# A minibinder for the glycerol-3-phosphate responsive antiterminator

The target is the glycerol-3-phosphate responsive antiterminator from Bacillaceae.

Target sequence: MSEKKKQSFTDMMKSPIIAAISSPKKLDEAMDSKCSIAFLMMGDVMSLPNYVKALQQAGMKVFVHLDFVEGVANDRSGVRYVARQAKPEGIISTKNQVIRYGKEEGMLTIQRFFLIDKSAIDKGIQMVESSRPDAVEILPGVIPKVINRLSEQTSLPLIAGGLIETLDEIQEALDAGAVAASCGSKKLWNSKV

Starting binder: QDKKEDEETVKEVAEEVIEIFKKYPSSDNLEEFYDEIHKLIKGLDDEEKEELREILSELFAEQ

Predicted starting complex, target first:
């Protein structure tokens, strides 16, 4: 399927704050929040379809981080399972192969990478060119200078993720060029930015 | 056993990296920030660095 430029991750956002859901007990609060996008960072092969369905029924767009789903391998069959049985809007992974498998199934794709040294910036750009995700999540999300540097190097949407605990940190990430910030702190999910 | 000891070492490095990240979100000194992380990770090989990223992903999810 020739993809016209996919509509993009940014077209789904009504709030720049993404609910990162790391526990089933946070599902109700995410569904009641102003967040339009959920990053689902837990679950297993049995629960995943129900979690995705519940979030979607609450009006959210759901992205599944494959690495956190117990019982689903990080391979083509695991990605196919997610796409066809859980049916989220997209998938999140650090791995180029998983991003490619997600695109083959017609899902939106978010590639994560961790900025643990200076060379990670260059490697991240190479991964983006190789896998062509729909958006990139940068971890940690609390280093605005790195976010700004990367935003000058790519036109892909950047998401600041990891260690975000305050509204000021969200604002700094957005000011630096991120289009969104993902956070697991429910106290932030209804914040105005 | 050697693999177990290596995994414990990488987990300890991951925890220290998290503490450095928590100390520097407002820092203007990005080079010193990366120098501190470099000191922690310079002895890790590529496989250990990949394990570090996996551990960090789990630790960030707990936040």
């Amino acid at each position: 399927m020739s993809e016209k430029k996919k509509q993009s991750f940014t077209d789904m956002m009504k709030s720049p704050i993404i609910a990162a859901i790391s526990s089933p007990k946070k599902l109700d609060e995410a569904m009641d929040s102003k967040c339009s996008i959920a990053f689902l960072m837990m679950g297993d092969v049995m629960s995943l379809p129900n979690y995705v369905k519940a979030l979607q029924q609450a009006g959210m767009k759901v992205f599944v981080h494959l690495d956190f789903v117990e019982g689903v391998a990080n391979d083509r069959s695991g990605v196919r399972y997610v796409a066809r049985q859980a049916k989220p809007e997209g998938i999140i992974s650090t791995k180029n192969q998983v991003i490619r498998y997600g695109k083959e199934e017609g899902m939106l794709t978010i590639q994560r990478f961790f900025l643990i040294d200076k060379s990670a910036i260059d490697k991240g750009i190479q991964m983006v060119e190789s896998s062509r995700p729909d958006a990139v999540e940068i971890l940690p999300g609390v280093i605005p200078k790195v976010i700004n540097r990367l935003s000058e190097q790519t036109s892909l949407p950047l998401i600041a993720g990891g260690l975000i605990e305050t509204l000021d940190e969200i604002q700094e990430a957005l000011d630096a060029g991120a289009v969104a910030a993902s956070c697991g702190s429910k106290k932030l999910w209804n914040s105005k930015v | 056993q050697d693999k177990k000891e290596d995994e414990e070492t990488v987990k300890e490095v991951a925890e220290e990296v998290i503490e450095i990240f928590k100390k520097y979100p407002s820092s203007d000194n990005l080079e010193e920030f990366y120098d501190e992380i470099h000191k922690l990770i310079k002895g890790l090989d590529d496989e250990e660095k990949e394990e570090l990223r996996e551990i960090l992903s789990e630790l960030f999810a707990e936040q």

All structures and binding effects here are computed predictions, not experimental measurements.

## Helix 3 and the surface around target Phe114

Step 1 takes the starting binder as its template and puts leucine in place of Ile41 in helix 2 and proline in place of Ser57 in helix 3. Computed binding goes down. In the template, Ile41 rests on target Ile116 and Asp117, while Ser57 hydrogen-bonds to target Arg112 and touches Phe114. The variant has no reliable placement. Proline may disrupt the helix, though the two substitutions cannot be separated.

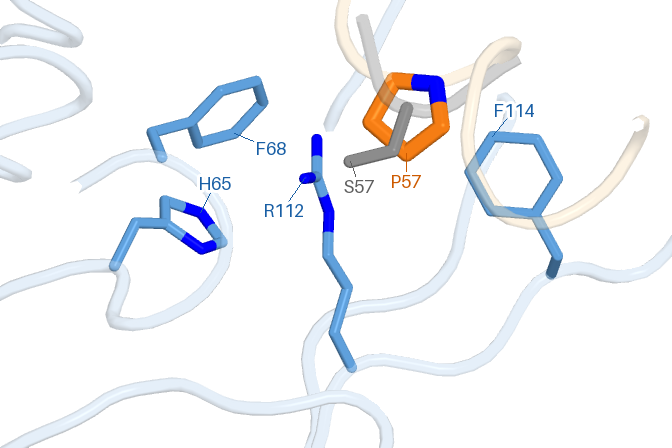
Proline (orange) in place of binder Ser57 (gray), with target His65, Phe68, Arg112 and Phe114 in blue. Only one of the repeated predictions is pictured each time, with dashes for its possible hydrogen bonds; the discussion ignores those that don't recur across predictions.

Step 2 tries glutamate in place of Ser57. It is predicted to be harmless, without a clear gain, so the template stays. The hydrogen bond to target Arg112 becomes a salt bridge, and packing extends from Phe114 to Phe68. However, the carboxylate also sits near target Asp67, whose like charge may offset the benefit.

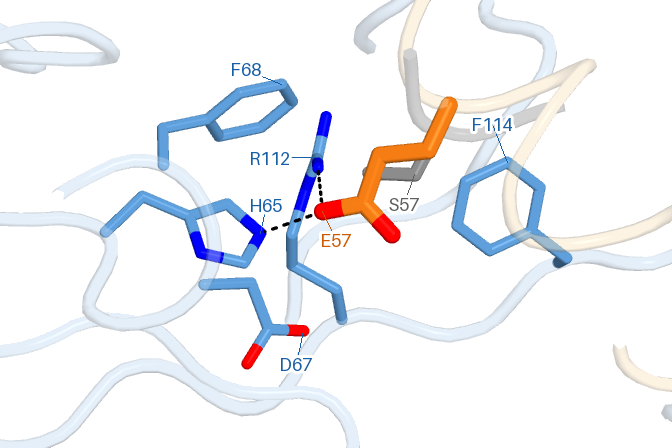
Glutamate in place of binder Ser57, with target Asp67, Phe68, Arg112 and Phe114.

Step 3 puts asparagine in place of Leu56 in helix 3. The variant is predicted to bind more weakly. Leucine lies against target Phe114, and with asparagine the model finds no convincing complex. A polar amide is probably a poor partner for that aromatic ring.

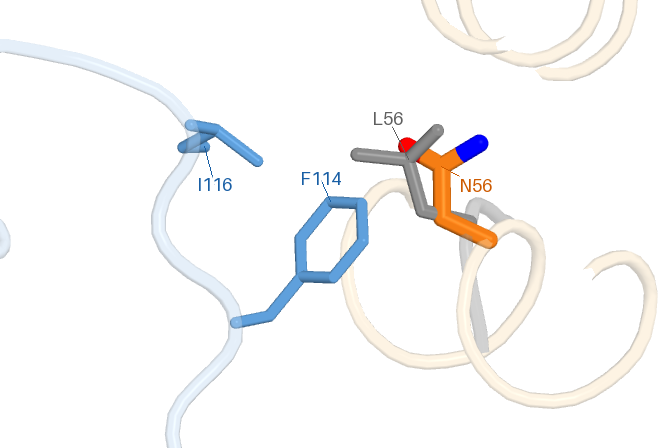
Asparagine in place of binder Leu56, with target Phe114 and Ile116.

Step 4 spans all three helices, with valine in place of Ile18, aspartate in place of Phe21, phenylalanine in place of Leu30 and lysine in place of Arg53. It underperforms in silico. In the template, Ile18 grazes target Leu163, Phe21 covers target Pro140 and Leu163, Leu30 meets target Val146, and Arg53 lies along target Phe114 and Ile116. The new arrangement is uncertain. Burying a charge at position 21 is one plausible cause.

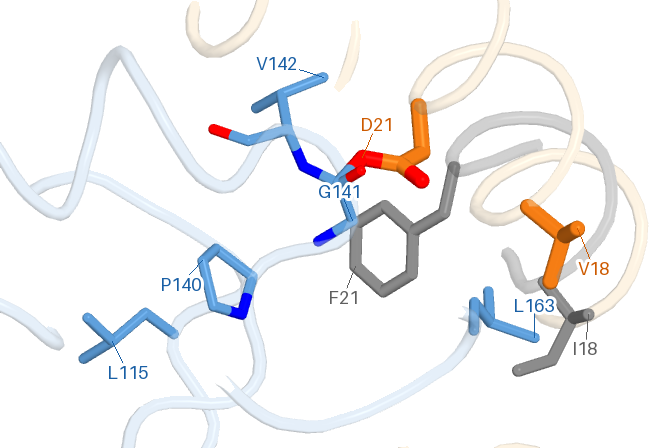
Aspartate in place of binder Phe21 and valine in place of Ile18, with target Leu115, Pro140 and Leu163.

## The binder's loops and the patch at target Arg112

Step 5 puts leucine in place of Asp28 in the first loop, methionine in place of Leu52 and glutamate in place of Ser57 in helix 3, and glycine in place of the terminal Gln63. Computed binding is about level, and the template stands. Leu28 keeps the backbone hydrogen bond to target Lys145 but forfeits the salt bridge. Met52, like leucine, only brushes target Ile116, and Glu57 behaves as in step 2. Gly63 trades packing on target Leu163 for a backbone hydrogen bond with Gly184. Gains and losses may cancel.

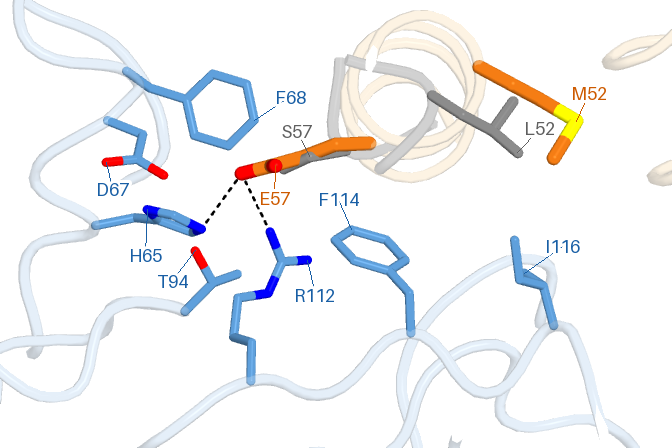
Glutamate in place of binder Ser57 and methionine in place of Leu52, with target Asp67, Arg112, Phe114 and Ile116.

Step 6 pairs alanine in place of Pro25, in the first loop, with glutamate in place of Ser57. Computed binding goes up sharply, and both enter the template. Alanine touches target Val142 as proline does, but neighbouring binder Ser26 now makes a backbone-to-backbone hydrogen bond with that valine. Glu57 forms a salt bridge with target Arg112 and a hydrogen bond to His65, though Asp67 remains close. Since glutamate alone changes little, alanine appears to make the difference, at least alongside Glu57, perhaps by letting the loop settle against the target.

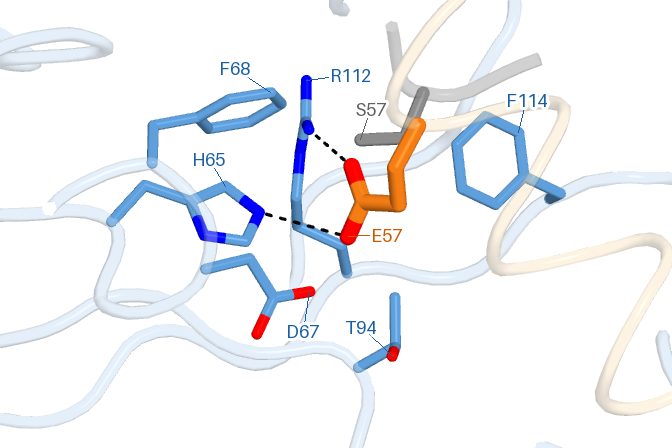
Glutamate in place of binder Ser57, with target His65, Asp67, Arg112 and Phe114.

Step 7 tests valine in place of Ala25, glutamate in place of Leu30, tryptophan in place of Phe33 and histidine in place of Glu57. The set is predicted to be very harmful, and no dependable complex emerges. In the template's helix 2, Leu30 contacts target Lys145 and Val146, and Phe33 fits against target Leu115 and Ile143. Added charge and bulk may spoil this packing, while histidine cannot supply the negative charge that pairs with target Arg112.

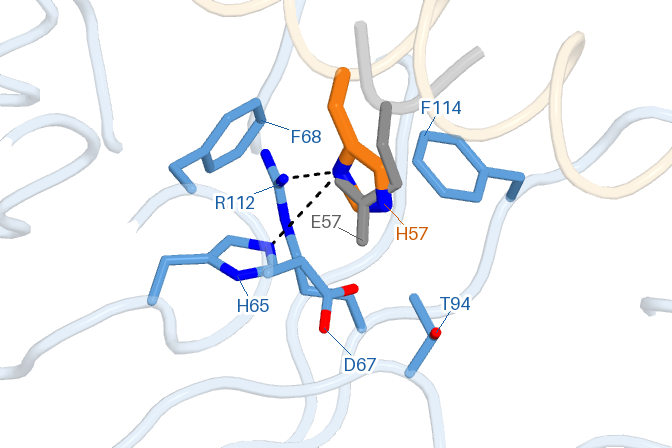
Histidine in place of binder Glu57, with target His65, Asp67 and Arg112.

## The nonpolar surface at target Ile116 and Leu163

Step 8 puts leucine in place of Ala25 in the loop and threonine in place of Ile37 in helix 2. It underperforms badly in silico, and its position on the target is unresolved. Threonine offers target Ile116 less nonpolar surface than isoleucine does, which could matter, as could the larger residue facing target Val142.

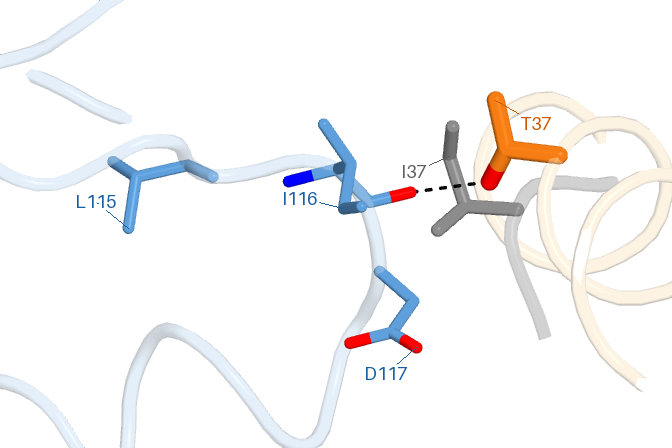
Threonine in place of binder Ile37, with target Leu115, Ile116 and Asp117.

Step 9 combines phenylalanine in place of Tyr24 in helix 1, glutamine in place of Leu30, aspartate in place of Glu57 and glutamate in place of Phe60 in helix 3. Computed binding goes down steeply, leaving no trustworthy structure. Tyr24 only skims the target, whereas Phe60 nestles among target Phe114, Leu139, Pro140, Gly162 and Leu163. A carboxylate there is probably costly, and the shorter Asp57 may also reach target Arg112 less easily.

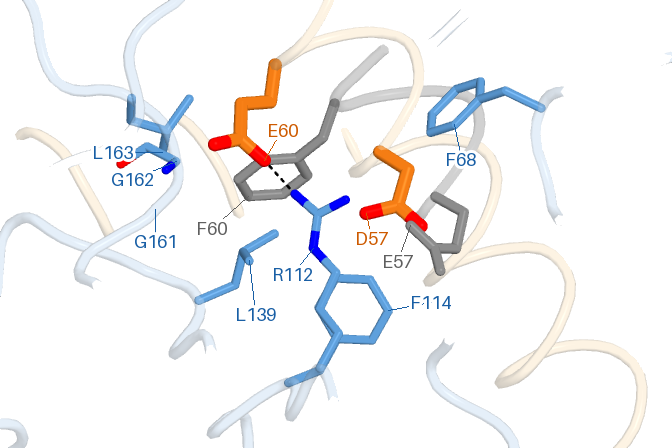
Aspartate in place of binder Glu57 and glutamate in place of Phe60, with target Arg112, Phe114, Leu139 and Leu163.

Step 10 puts methionine in place of Lys22 in helix 1 and glutamate in place of Ser27 in the loop. This binder is predicted to bind much more weakly. Methionine preserves the contact with target Leu163, but Glu27 loses serine's light touch on target Ile143 and Lys145. The backbone bond between binder Ser26 and target Val142 also disappears, suggesting that the loop is displaced.

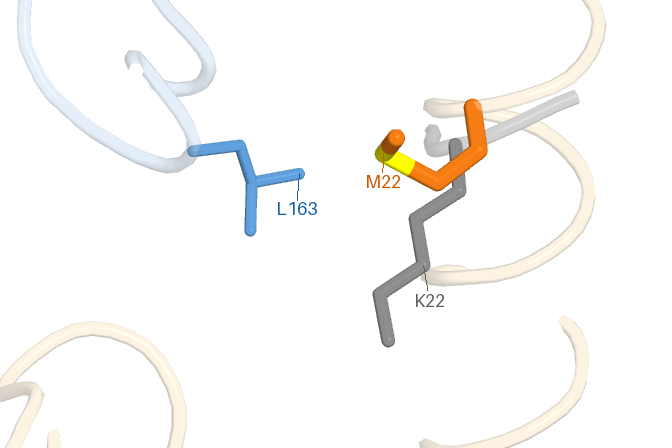
Methionine in place of binder Lys22, with target Leu163.

Step 11 uses phenylalanine in place of both Lys22 and Leu56, aspartate in place of Phe33, and alanine in place of Glu58 in helix 3. Together they are predicted to be severely harmful, and the binder cannot be placed with confidence. Glu58 hardly reaches target Phe68, so likelier causes are a charge where Phe33 meets target Leu115 and Ile143, or crowding by the new rings at target Leu163 and Phe114.

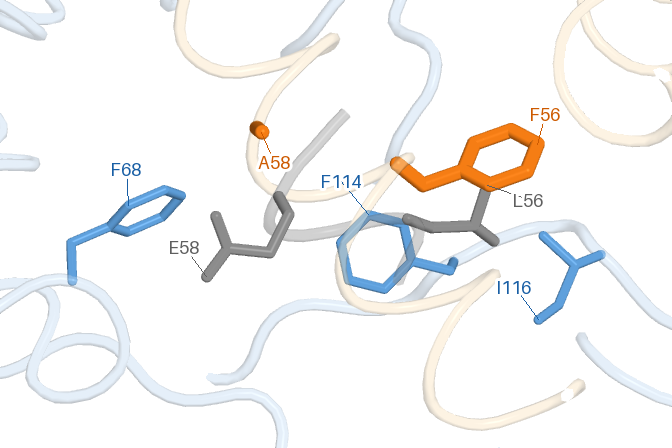
Phenylalanine in place of binder Leu56 and alanine in place of Glu58, with target Phe68, Phe114 and Ile116.

Step 12 tries histidine in place of Val17 in helix 1. Computed binding goes down a long way. Valine scarcely meets target Ile116, while histidine presses against it and hydrogen-bonds to its backbone. Meanwhile binder Ile37 loses target Ile116, and binder Tyr34 loses target Ile121. The new contacts may come at the expense of helix 2's fit.

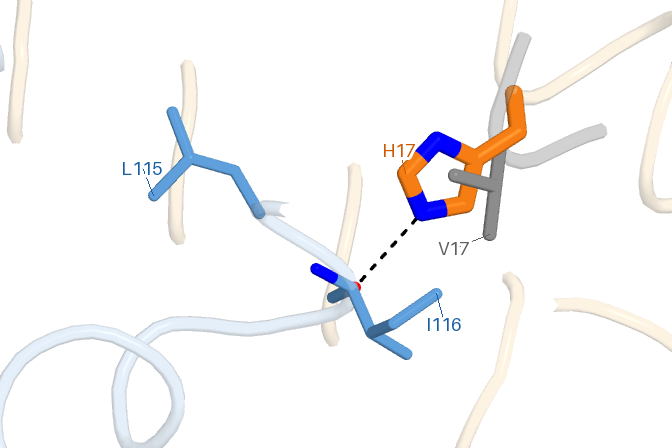
Histidine in place of binder Val17, with target Leu115 and Ile116.

## Helix 2 along target Leu115 to Ile121

Step 13 puts leucine in place of Ala25, isoleucine in place of Leu30 and phenylalanine in place of Tyr34, along with isoleucine in place of Ala61 in helix 3. The variant greatly underperforms in silico. Positions 25 and 30 keep their partners. Tyr34 lies on target Lys118 and Ile121, whereas Phe34 spreads over target Leu115, Asp117, Lys118, Ala120 and Val146. Ile61 reaches beyond target Phe68 to Ser22 and Met41. Binder Ile41 and Leu52 both leave target Ile116, but the contacts do not clearly explain so large a drop.

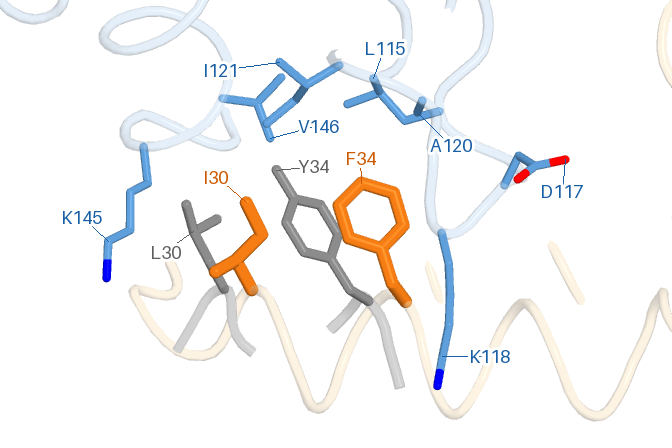
Phenylalanine in place of binder Tyr34 and isoleucine in place of Leu30, with target Leu115, Lys118, Ile121, Lys145 and Val146.

Step 14 tests lysine in place of Ile37. It is predicted to be strongly harmful. Lysine still lies against target Ile116, but binder Tyr34 loses target Ile121 and binder Glu57 no longer packs against target His65. A charged, flexible side chain probably suits this nonpolar site poorly.

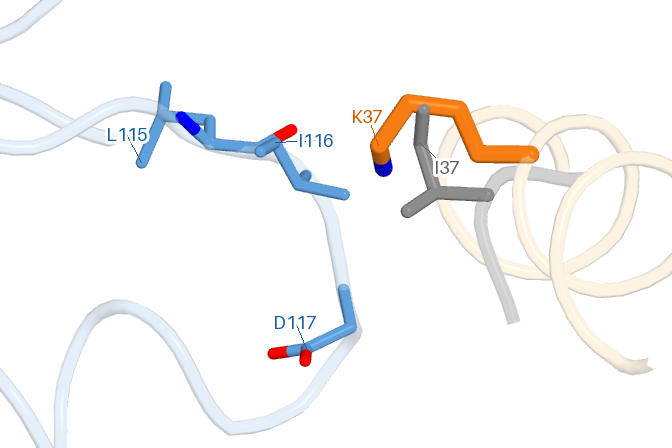
Lysine in place of binder Ile37, with target Leu115, Ile116 and Asp117.

## The helices around target Leu115, Pro140 and Leu163

Step 15, still on the template from step 6, puts phenylalanine in place of Ile18 in helix 1. The variant is predicted to bind more tightly and becomes the template. Isoleucine has no consistent partner here, while the ring reaches target Leu163, plausibly covering that nonpolar side chain better. Binder Phe21 gives up its own contact there, and binder Arg53 gains one with target Phe114.

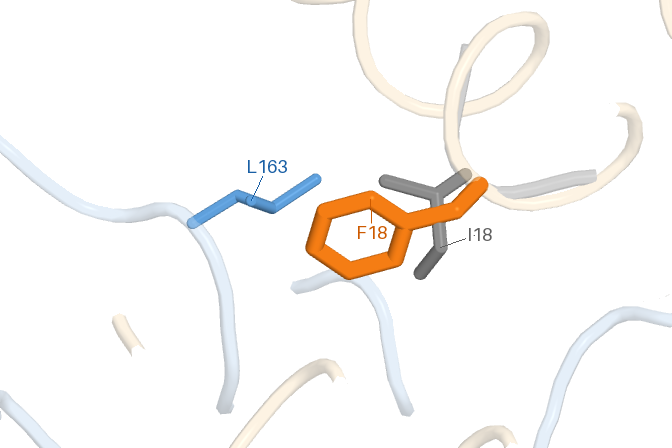
Phenylalanine in place of binder Ile18, with target Leu163.

Step 16 puts threonine in place of both Glu57 and Phe60 in helix 3. Computed binding goes down heavily. Thr57 touches target His65 and Phe68 but lacks the His65 hydrogen bond and Arg112 salt bridge. Of the ring's broad contacts, Thr60 retains only target Leu139. Threonine seems too short for either role, although each site's share of the loss is unknown.

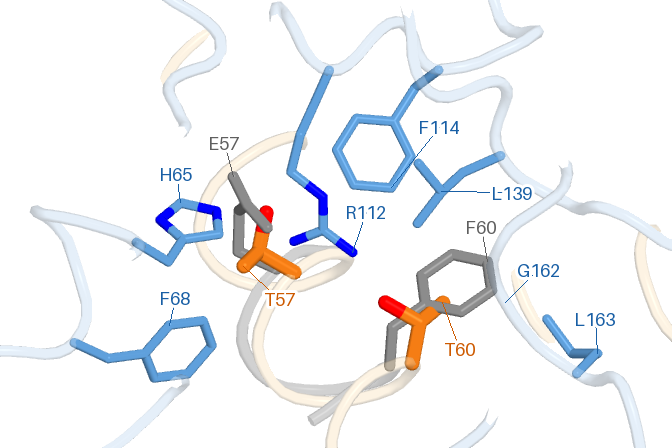
Threonine in place of binder Glu57 and Phe60, with target His65, Arg112, Phe114, Leu139 and Leu163.

Step 17 combines tyrosine in place of Phe21, valine in place of Leu30, phenylalanine in place of Tyr34 and isoleucine in place of Arg53. It outperforms the template in silico, and all four are kept. Tyr21 preserves the packing on target Leu115 and Pro140 and adds a hydrogen bond to the Leu115 backbone. Val30 gains target Arg149, which also forms a salt bridge with binder Glu31. Phe34 adds target Leu115 and Asp117 while holding Ile121, and Ile53 adds target Thr94. No single substitution can take the credit, and Phe34 also appears in the unfavourable step 13.

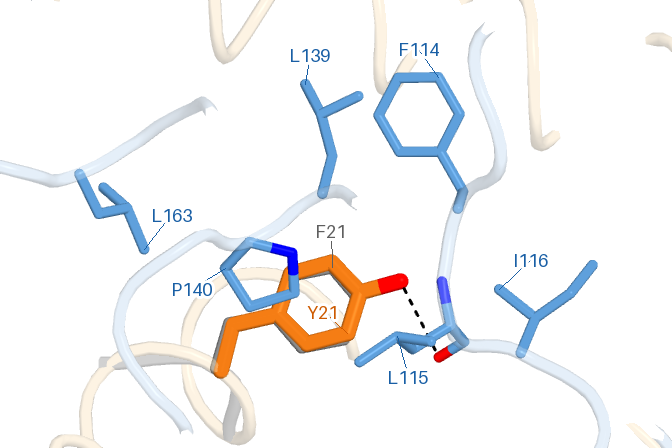
Tyrosine in place of binder Phe21, with target Leu115, Pro140 and Leu163.

## The whole interface

The best design comes from step 17 and is predicted to bind far more tightly than the start, with a confidently modelled interface. Its new residues are Phe18, Tyr21, Ala25, Val30, Phe34, Ile53 and Glu57.

Final binder: QDKKEDEETVKEVAEEVFEIYKKYASSDNVEEFFDEIHKLIKGLDDEEKEELIEILEELFAEQ

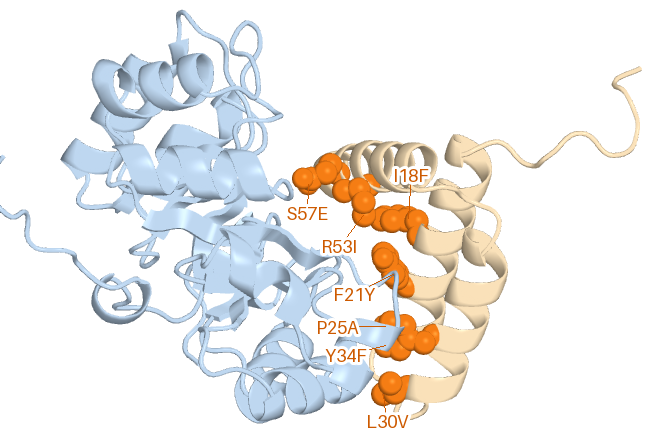
The final complex, with the target pale blue, the binder pale orange and side chains that differ from the start as orange spheres.

The predictions favour a broad nonpolar face on the binder. Aromatic rings suit position 18 against target Leu163, positions 21, 33 and 34 around target Leu115, and position 60 between target Phe114 and Leu163. Aliphatic side chains at 37, 41, 52, 53 and 56 cover target Phe114 and Ile116, and another at 30 meets target Val146.

The favoured polar contacts are specific: binder Tyr21 to the target's Leu115 backbone, binder Glu57 to target His65 and Arg112, and binder Glu31 to target Lys118 and Arg149. Alanine at 25 is favoured alongside Glu57, with the binder's Ser26 backbone bonded to target Val142.

Single substitutions argue against histidine at 17, lysine at 37 and asparagine at 56. Combined ones argue, less certainly, against acidic residues at 21, 33 or 60, a small side chain at 60, proline in helix 3, and changes that unseat the first loop. In these models, extra contacts are no guarantee of tighter binding, especially when existing packing on target Ile116 is lost.